The target is a DUF3617 family protein from Hyphomicrobium, or possibly one domain of it.

Target sequence: MKTVMPRLLRPIPLGLMGAAIMAIETTKPAGAEELPLRRPGLWQLTTVAETIGMKTFETCITQSDSIITGVGQQNCTTSKVLRLGDELYVDVECKTDSGKQKTSTVLTGDFATWYRAMSKMTFDPPEGGISNMGVTVDGKYLGSKCMP

Starting minibinder sequence: QESPEEISKDLLKEFLKNSVKYKGEKPTDDKLDEGVDAVIDEFIKKGVFDNPKKFSEKEVKDILKDVFKENGFDLVYPQLSFLYFLLSQVFPNQ

Predicted starting complex, target first:
Amino acid sequence: MKTVMPRLLRPIPLGLMGAAIMAIETTKPAGAEELPLRRPGLWQLTTVAETIGMKTFETCITQSDSIITGVGQQNCTTSKVLRLGDELYVDVECKTDSGKQKTSTVLTGDFATWYRAMSKMTFDPPEGGISNMGVTVDGKYLGSKCMP
Amino acid sequence: QESPEEISKDLLKEFLKNSVKYKGEKPTDDKLDEGVDAVIDEFIKKGVFDNPKKFSEKEVKDILKDVFKENGFDLVYPQLSFLYFLLSQVFPNQ
Repeated sequence: MKTVMPRLLRPIPLGLMGAAIMAIETTKPAGAEELPLRRPGLWQLTTVAETIGMKTFETCITQSDSIITGVGQQNCTTSKVLRLGDELYVDVECKTDSGKQKTSTVLTGDFATWYRAMSKMTFDPPEGGISNMGVTVDGKYLGSKCMP
Repeated sequence: QESPEEISKDLLKEFLKNSVKYKGEKPTDDKLDEGVDAVIDEFIKKGVFDNPKKFSEKEVKDILKDVFKENGFDLVYPQLSFLYFLLSQVFPNQ
């Protein structure tokens, strides 16, 4: 009497493992969909730039938004958003009347309690002898209610 | 809490202190306030703060150029693209 044991395990085809790998490699573009959005509410923003010094404001954000300007505009292209540790790197290059403008930004934080955006804007050709300018924005979430 | 208009005034004033001349000289604080108020009044009149997404960068920069000219400002650092970038960070989003 022979016990017939059907093979319960078939070798998983390499194509099935390849399909799982392909599922990890999503077709989503790296652009704006991976950019963080600010939580609506009251935010304290501290902006630092050479031309303005350090300015702190409290402002109301009424809808979730991305702080990256130019995304989705026809005259602009947005790079793949690159995550490196806790930092996100994104470039936006726009064609303007005066040439090309590129903004390279490093984002940190959760955009729900805090964030930092460090941006460098470059101008090619230089605008009025200026080839680049930097700005840093620190955001701190103050609460869901905006003050009247 | 400051409105987008109030924040824009503060940014514009700090930018203009270092970026413009008036009749060949640094503008007085009163002249700066006059120029800043003129820009903000024009932004309000055109609805820039009501719906900023209806305005291109070029359109906003053209408003800035026209108001600066009308108020006699000469741009020493002609970085309207950078000024637009600063202001766009505080425009209301819709």

All structures here are computed, and every verdict on binding is a prediction drawn from a modeled interface rather than a measurement.

Round 1 introduces D41S/K58S into the starting design, which serves as the template. The binder's Asp41, in helix 2, has no steady contact with the target, while its Lys58, in helix 3, forms a salt bridge with the target's Asp97. The pair is predicted to leave binding essentially unchanged, and the template stays. Ser41 makes no contact either, Ser58 only grazes Asp97, and the binder's Asp62 comes near that like charge. The salt bridge seems to be worth little, as is common for ion pairs exposed to water.

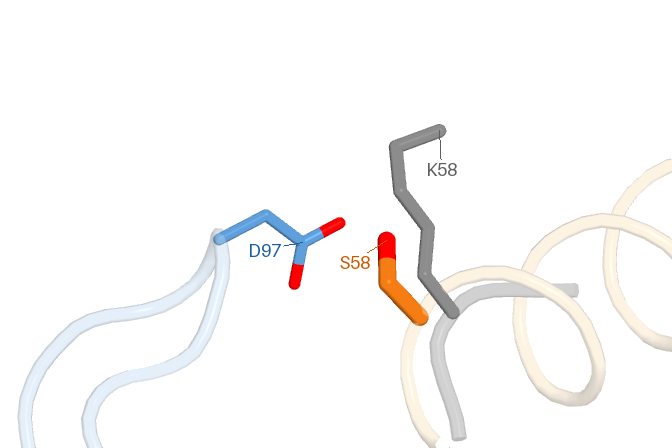
K58S beside the target's Asp97, with the old side chain in gray, the new one in orange and target residues in blue. These views use one predicted model apiece and draw its polar contacts as dashes; a bond that most other predictions lack is treated as absent in the text.

Round 2 tests S81I in helix 4, where the serine rests against the target's Phe123 and hydrogen-bonds to its Glu127. The variant is a poorer predicted binder and is set aside. Isoleucine packs against the target's Gln101 and Phe123, but its side chain cannot form the hydrogen bond, and the binder's Gln1 and Leu86 lose contacts elsewhere. The site probably suits a small polar residue better than a branched hydrocarbon.

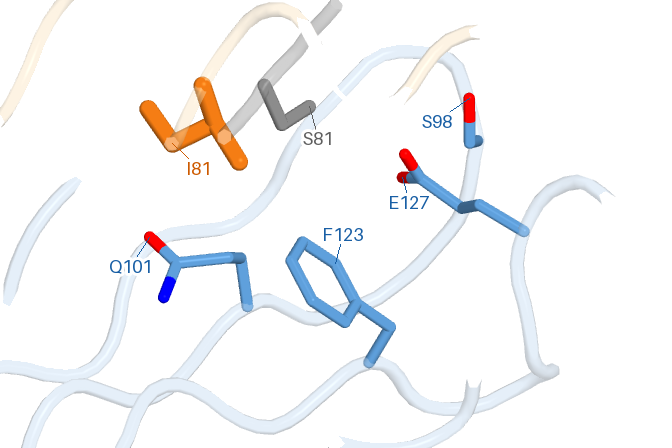
S81I with the target's Ser98, Gln101, Phe123 and Glu127.

In round 3, S19N replaces a helix 1 serine that makes no lasting contact with the target. The mutation is predicted to improve binding greatly, and the variant becomes the template. Asn19 lies against the target's Thr51 and hydrogen-bonds to its backbone. The binder's Phe15 also gains the target's Ile52, and its Glu57 bonds to the target's Gln101, although Pro78 and Asn93 of the binder give up some contacts. The amide likely reaches a backbone partner too distant for serine, helping to seat helix 1.

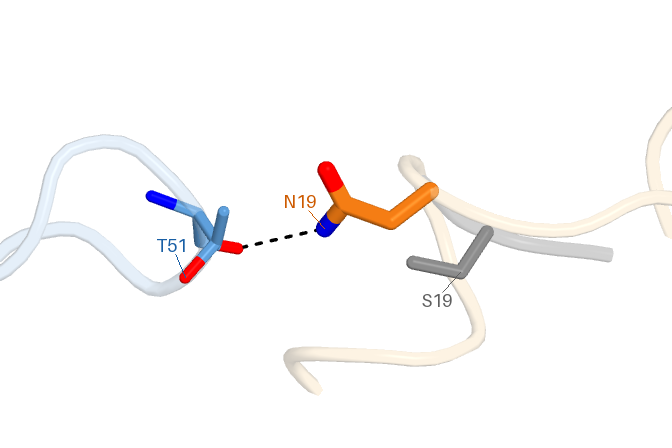
S19N next to the target's Thr51.

Round 4 combines D10K/Q89L. The binder's Asp10, in helix 1, forms a salt bridge with the target's Lys55, and its Gln89, in helix 4, lightly brushes the target's Arg38, Leu45, Ile67 and Thr69. This variant underperforms badly in silico and is dropped. Leu89 finds the target's Val137, but Lys10 has no steady partner, and the binder's Glu2, Leu11 and Phe15 all lose contacts. Putting a positive charge near Lys55 plausibly loosens helix 1, though the two mutations cannot be judged separately.

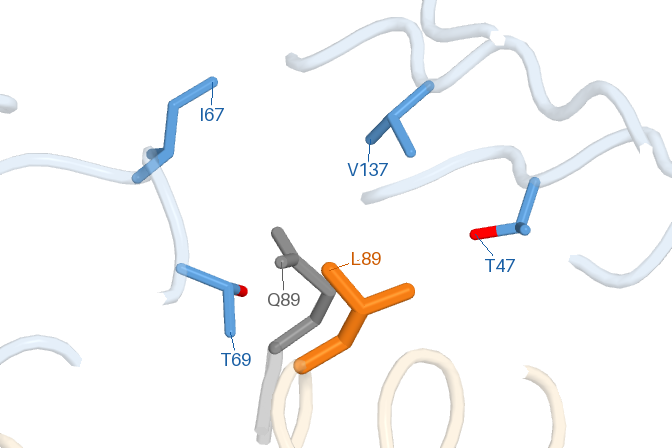
Q89L among the target's Thr47, Ile67, Thr69 and Val137.

Round 5 alters the same positions with D10E/Q89F, again starting from the Asp10 salt bridge and the glancing contacts of Gln89. The result is a much poorer predicted binder, so the template is retained. Glu10 keeps the negative charge yet hardly reaches the target's Lys55, while Phe89 packs against the target's Ile67 and Val137. The whole binder shifts, and its first two residues lose their hydrogen bonds to the target. Charge alone may be insufficient at position 10, or a hydrophobic residue at 89 may disturb the fit.

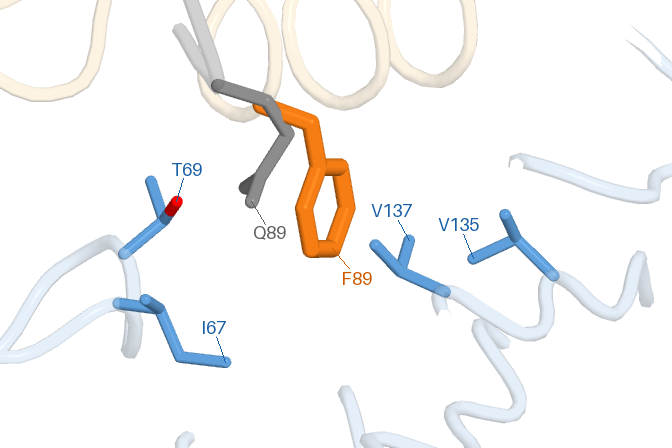
Q89F among the target's Ile67, Thr69, Val135 and Val137.

Round 6 turns to the binder's amino end with Q1H/I7Y. Gln1 lies against the target's Leu42, Cys146 and Met147 and bonds to the Met147 backbone, while Ile7, in helix 1, rests on the target's Phe57. The pair outperforms the template in silico and is carried forward. His1 now packs against and hydrogen-bonds to the target's Glu58, and Tyr7 spans the target's Lys55 and Phe57. Either the new polar bond or the broader aromatic surface could account for the gain.

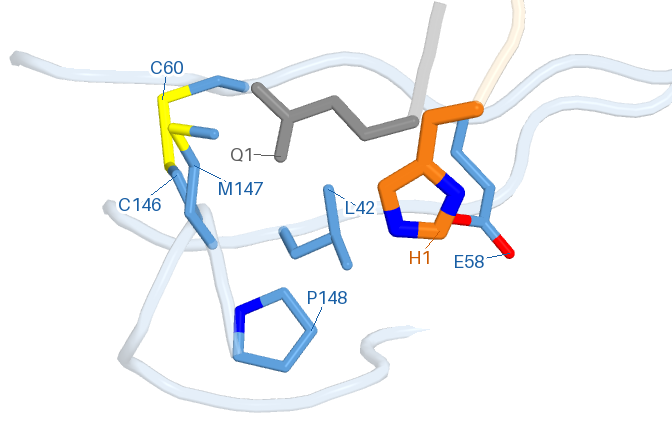
Q1H with the target's Leu42, Glu58, Cys60, Cys146, Met147 and Pro148.

Round 7 makes V76P in the loop before helix 4, where the valine leans on the target's Glu127. Predicted binding is about the same, and the mutation is not kept. Proline preserves that contact and adds the target's Gly128. The loop evidently accepts a rigid ring, but the extra contact brings no clear benefit.

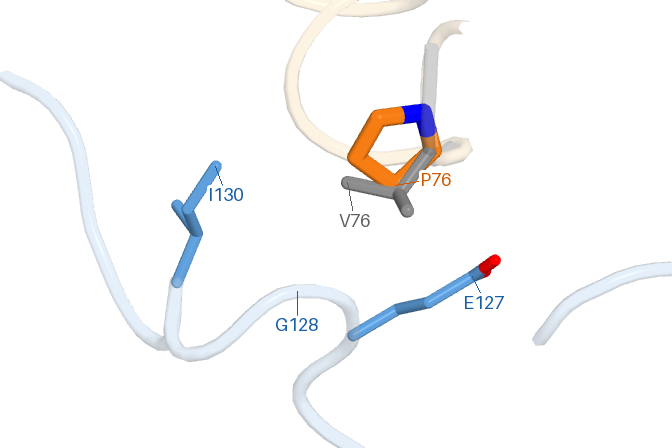
V76P near the target's Glu127, Gly128 and Ile130.

In round 8, L86A shortens a helix 4 leucine that touches the target's Ile52. The variant performs on a par with the template in silico, and leucine stays. Ala86 has no steady contact, but the binder's Leu11 moves from the target's Lys55 onto Ile52, and the binder's Pro4 and Lys53 pick up contacts. Such compensation may explain why a hydrophobic contact can be removed at so little cost.

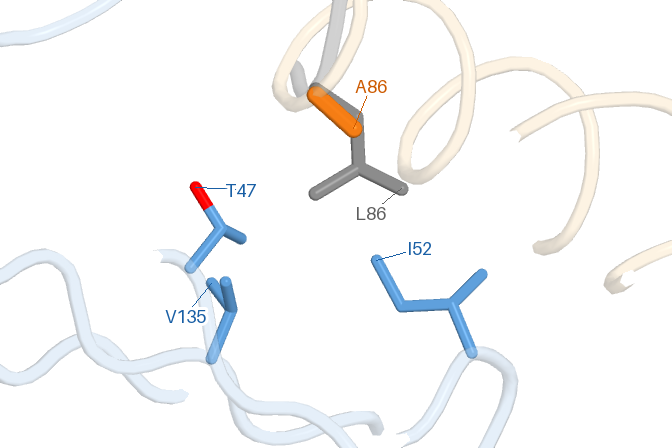
L86A with the target's Thr47, Ile52 and Val135.

Round 9 applies E2R/Y7I. The binder's Glu2 only skims the target's Thr56, Phe57 and Glu58, while its Tyr7 covers the target's Lys55 and Phe57. The variant is a better predicted binder and takes over as the template. Arg2 hydrogen-bonds to the backbone of the target's Thr56, and the restored Ile7 rests on Phe57. In helix 4, Phe85 gains the target's Val137 and Gln89 settles against Phe57, while the binder's Glu57 bonds to the target's Gln73. Replacing an acid near the target's Glu58 with a hydrogen-bond donor is a plausible source of the gain. The mutations are not separated, but tyrosine is clearly not required at position 7.

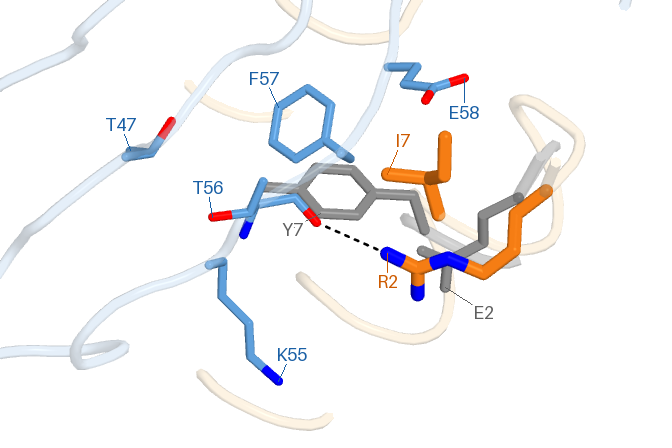
Y7I and E2R with the target's Thr47, Lys55, Thr56, Phe57 and Glu58.

Round 10 pairs Y77L/Q89V in helix 4. Tyr77 lies across the target's Ser98, Gly99, Phe123, Pro125 and Glu127 and bonds to the backbone of its Asp124 and Pro125. Gln89 packs on the target's Phe57 and uses its own backbone to bond to the target's Thr59. The combination is predicted to impair binding severely and is discarded. Leu77 touches the target's Thr96 and Ser98 and makes a backbone bond to Glu127, while Val89 barely reaches its neighbors. The binder's Arg2, Asp10 and Glu57 lose their polar links too. Both sites lose packing, so either could be responsible.

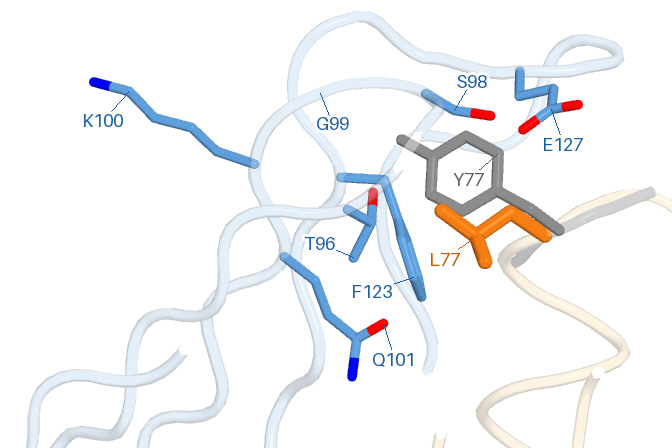
Y77L with the target's Thr96, Ser98, Gly99, Lys100, Gln101, Phe123 and Glu127.

Round 11 tests Q89A alone, trimming the glutamine that meets the target's Phe57 and Thr59. The variant is a far poorer predicted binder, and the template stands. Ala89 retains the backbone bond to Thr59 but loses Phe57, and the binder's Phe15 comes away from the target's Thr51 and Ile52. This isolates the glutamine side chain as important, perhaps because its length and polar tip help set the position of the whole binder. The large losses with leucine, phenylalanine and valine fit that reading, although each came with a second mutation.

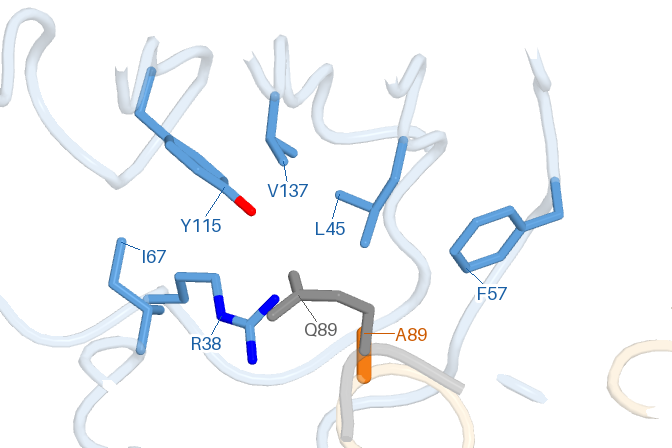
Q89A with the target's Arg38, Leu45, Phe57, Ile67, Tyr115 and Val137.

Round 12 brings N19Q/E57L. The binder's Asn19 bonds to the backbone of the target's Thr51, and its Glu57, in helix 3, bonds to the target's Gln73. In silico the pair underperforms by a wide margin and is not adopted. Gln19 has no steady contact, Leu57 merely brushes the target's Thr96 and Gln101, and the polar links of the binder's Arg2 and Asp10 disappear. Since neither serine nor glutamine engages Thr51, asparagine appears to have the fitting length, though the loss of Glu57 may contribute as well.

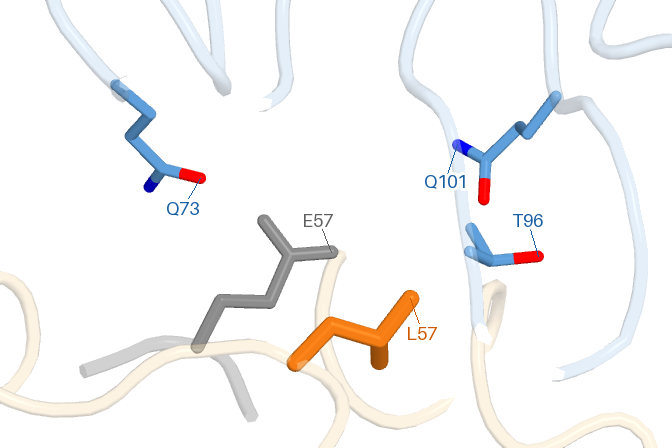
E57L near the target's Gln73, Thr96 and Gln101.

Round 13 introduces S88D/N93Q. Ser88, in helix 4, grazes the target's Thr69, and Asn93, in the binder's tail, makes faint contact with the target's Cys60, Thr62, Gln63 and Asp65. The mutations are predicted to impair binding sharply and are left behind. Asp88 hydrogen-bonds to Thr69 and the backbone of Gln93 to Thr62, but the binder's Arg2 and Gln89 lose their bonds to the target's Thr56 and Thr59. The new bonds may come at the expense of a better alignment along that target strand.

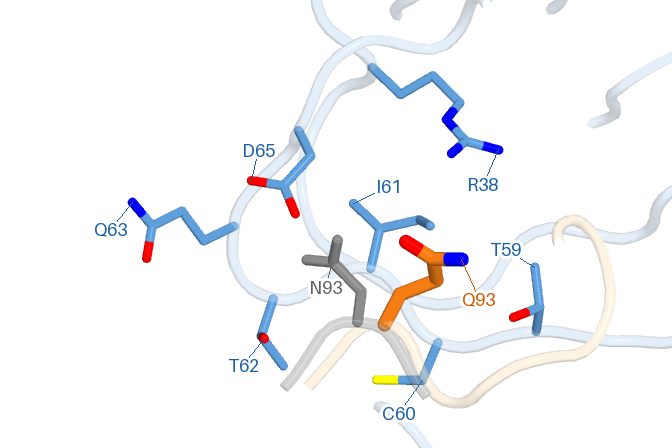
N93Q with the target's Arg38, Thr59, Cys60, Ile61, Thr62, Gln63 and Asp65.

Round 14 tries K58H/Y77P. The binder's Lys58 pairs with the target's Asp97, and its Tyr77 makes broad contact around the target's Ser98, Phe123 and Pro125. The variant roughly matches the template in silico and does not replace it. His58 scarcely touches Asp97, Pro77 packs only against the target's Glu127, and the binder's His1 regains packing on the target's Glu58. The contacts do not explain why so much can be lost so cheaply, although proline often suits the start of a helix. Tyr77 appears dispensable, which points toward Val89 as the likelier problem in round 10.

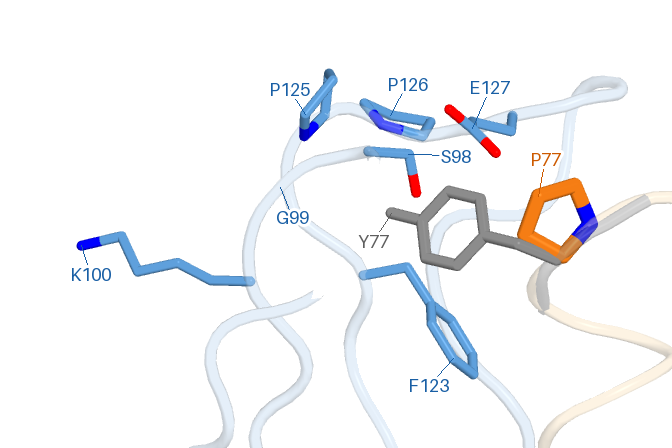
Y77P with the target's Ser98, Gly99, Lys100, Phe123, Pro125, Pro126 and Glu127.

In round 15 the mutations are E14L/F91L. Glu14, in helix 1, packs against the target's Ile52 and Lys55 and forms a salt bridge with the lysine, while Phe91, in the tail, just reaches the target's Thr59. A large drop in predicted binding rules the pair out. Leu14 keeps only Ile52, and Leu91 has no steady contact. The binder's Arg2 loses its bond to the target's Thr56 and sits near the like charge of Lys55. Removing an acid from this positive neighborhood is the likelier cause, though an effect of Leu91 cannot be excluded.

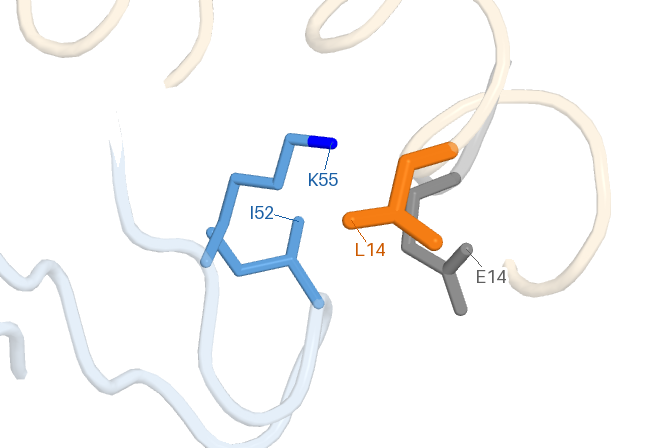
E14L beside the target's Ile52 and Lys55.

Round 16 makes K58F, replacing the helix 3 lysine that pairs with the target's Asp97. The mutation is predicted to be about neutral, and the template is unchanged. Phe58 barely meets Asp97, and the binder's Lys53 gains a bond to the target's Ser64. With serine, histidine and phenylalanine all tolerated, this salt bridge seems incidental.

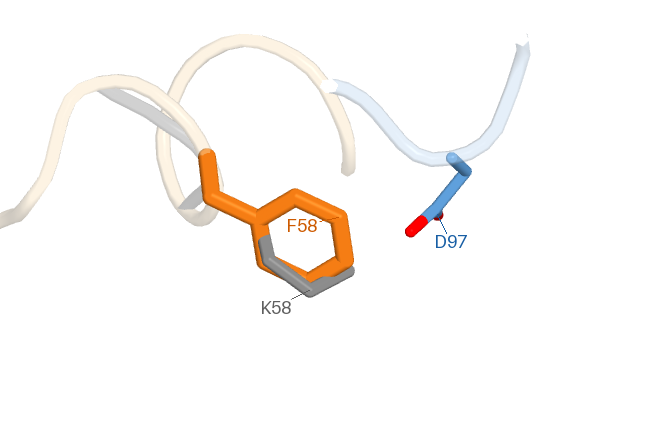
K58F beside the target's Asp97.

Round 17 combines I7M/Q94Y. The binder's Ile7 rests on the target's Phe57, and its terminal Gln94 lightly touches the target's Gln63. The variant underperforms heavily in silico and is not retained. Met7 reaches the target's Phe57 and Glu58, while Tyr94 finds no steady partner. Despite new contacts from the binder's Gln89 and Asn93, its Leu11, Glu57 and Tyr77 lose the target's Lys55, Gln73 and Phe123, respectively. These scattered changes do not reveal which mutation is responsible.

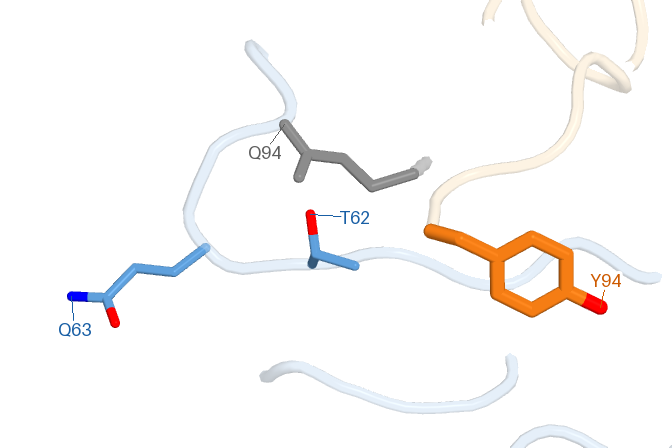
Q94Y near the target's Thr62 and Gln63.

The best design overall is the template from round 9. It carries Q1H/E2R/S19N and is a far better predicted binder than the starting design, with a confidently modeled interface.

Final sequence: HRSPEEISKDLLKEFLKNNVKYKGEKPTDDKLDEGVDAVIDEFIKKGVFDNPKKFSEKEVKDILKDVFKENGFDLVYPQLSFLYFLLSQVFPNQ

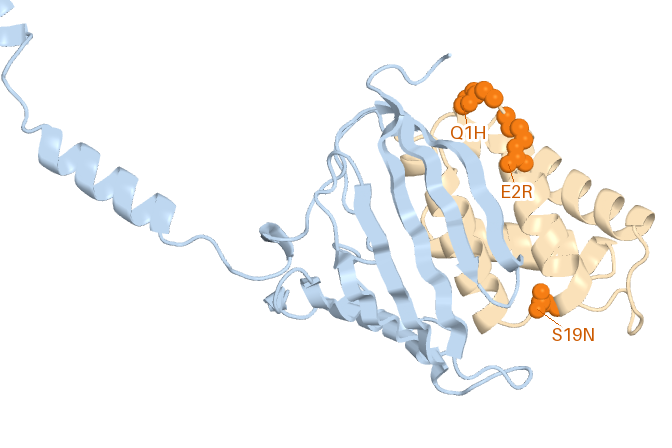
The final complex, with the target in pale blue, the binder in pale orange and the side chains that differ from the start as orange spheres.

For this target, the predictions favor a binder that combines hydrophobic packing with polar side chains of the proper reach. The clearest evidence supports asparagine at binder position 19, bonded to the backbone of the target's Thr51; glutamine at 89, against the target's Phe57; and serine rather than isoleucine at 81, beside the target's Gln101 and Phe123. Paired mutations also favor the acids Asp10 and Glu14 around the target's Lys55, and His1 and Arg2 as polar partners for the target's Glu58 and Thr56. The binder's Ile7, Leu11 and Phe15 cover the target's surface from Thr51 to Phe57, while its Phe82 and Phe85 cover the target's Ala49, Met121, Met133, Val135 and Val137, although only position 7 among these has been varied.

Binder positions 58, 76 and 86 tolerate the changes tried, and 77 accepts proline. The predictions argue against removing or reversing the negative charge near the target's Lys55, changing the side-chain length at 10 or 19, and placing hydrophobic residues at 81 or 89. They also discourage adding contacts near the binder's tail when those along the target's Lys55 to Thr59 strand are lost in exchange.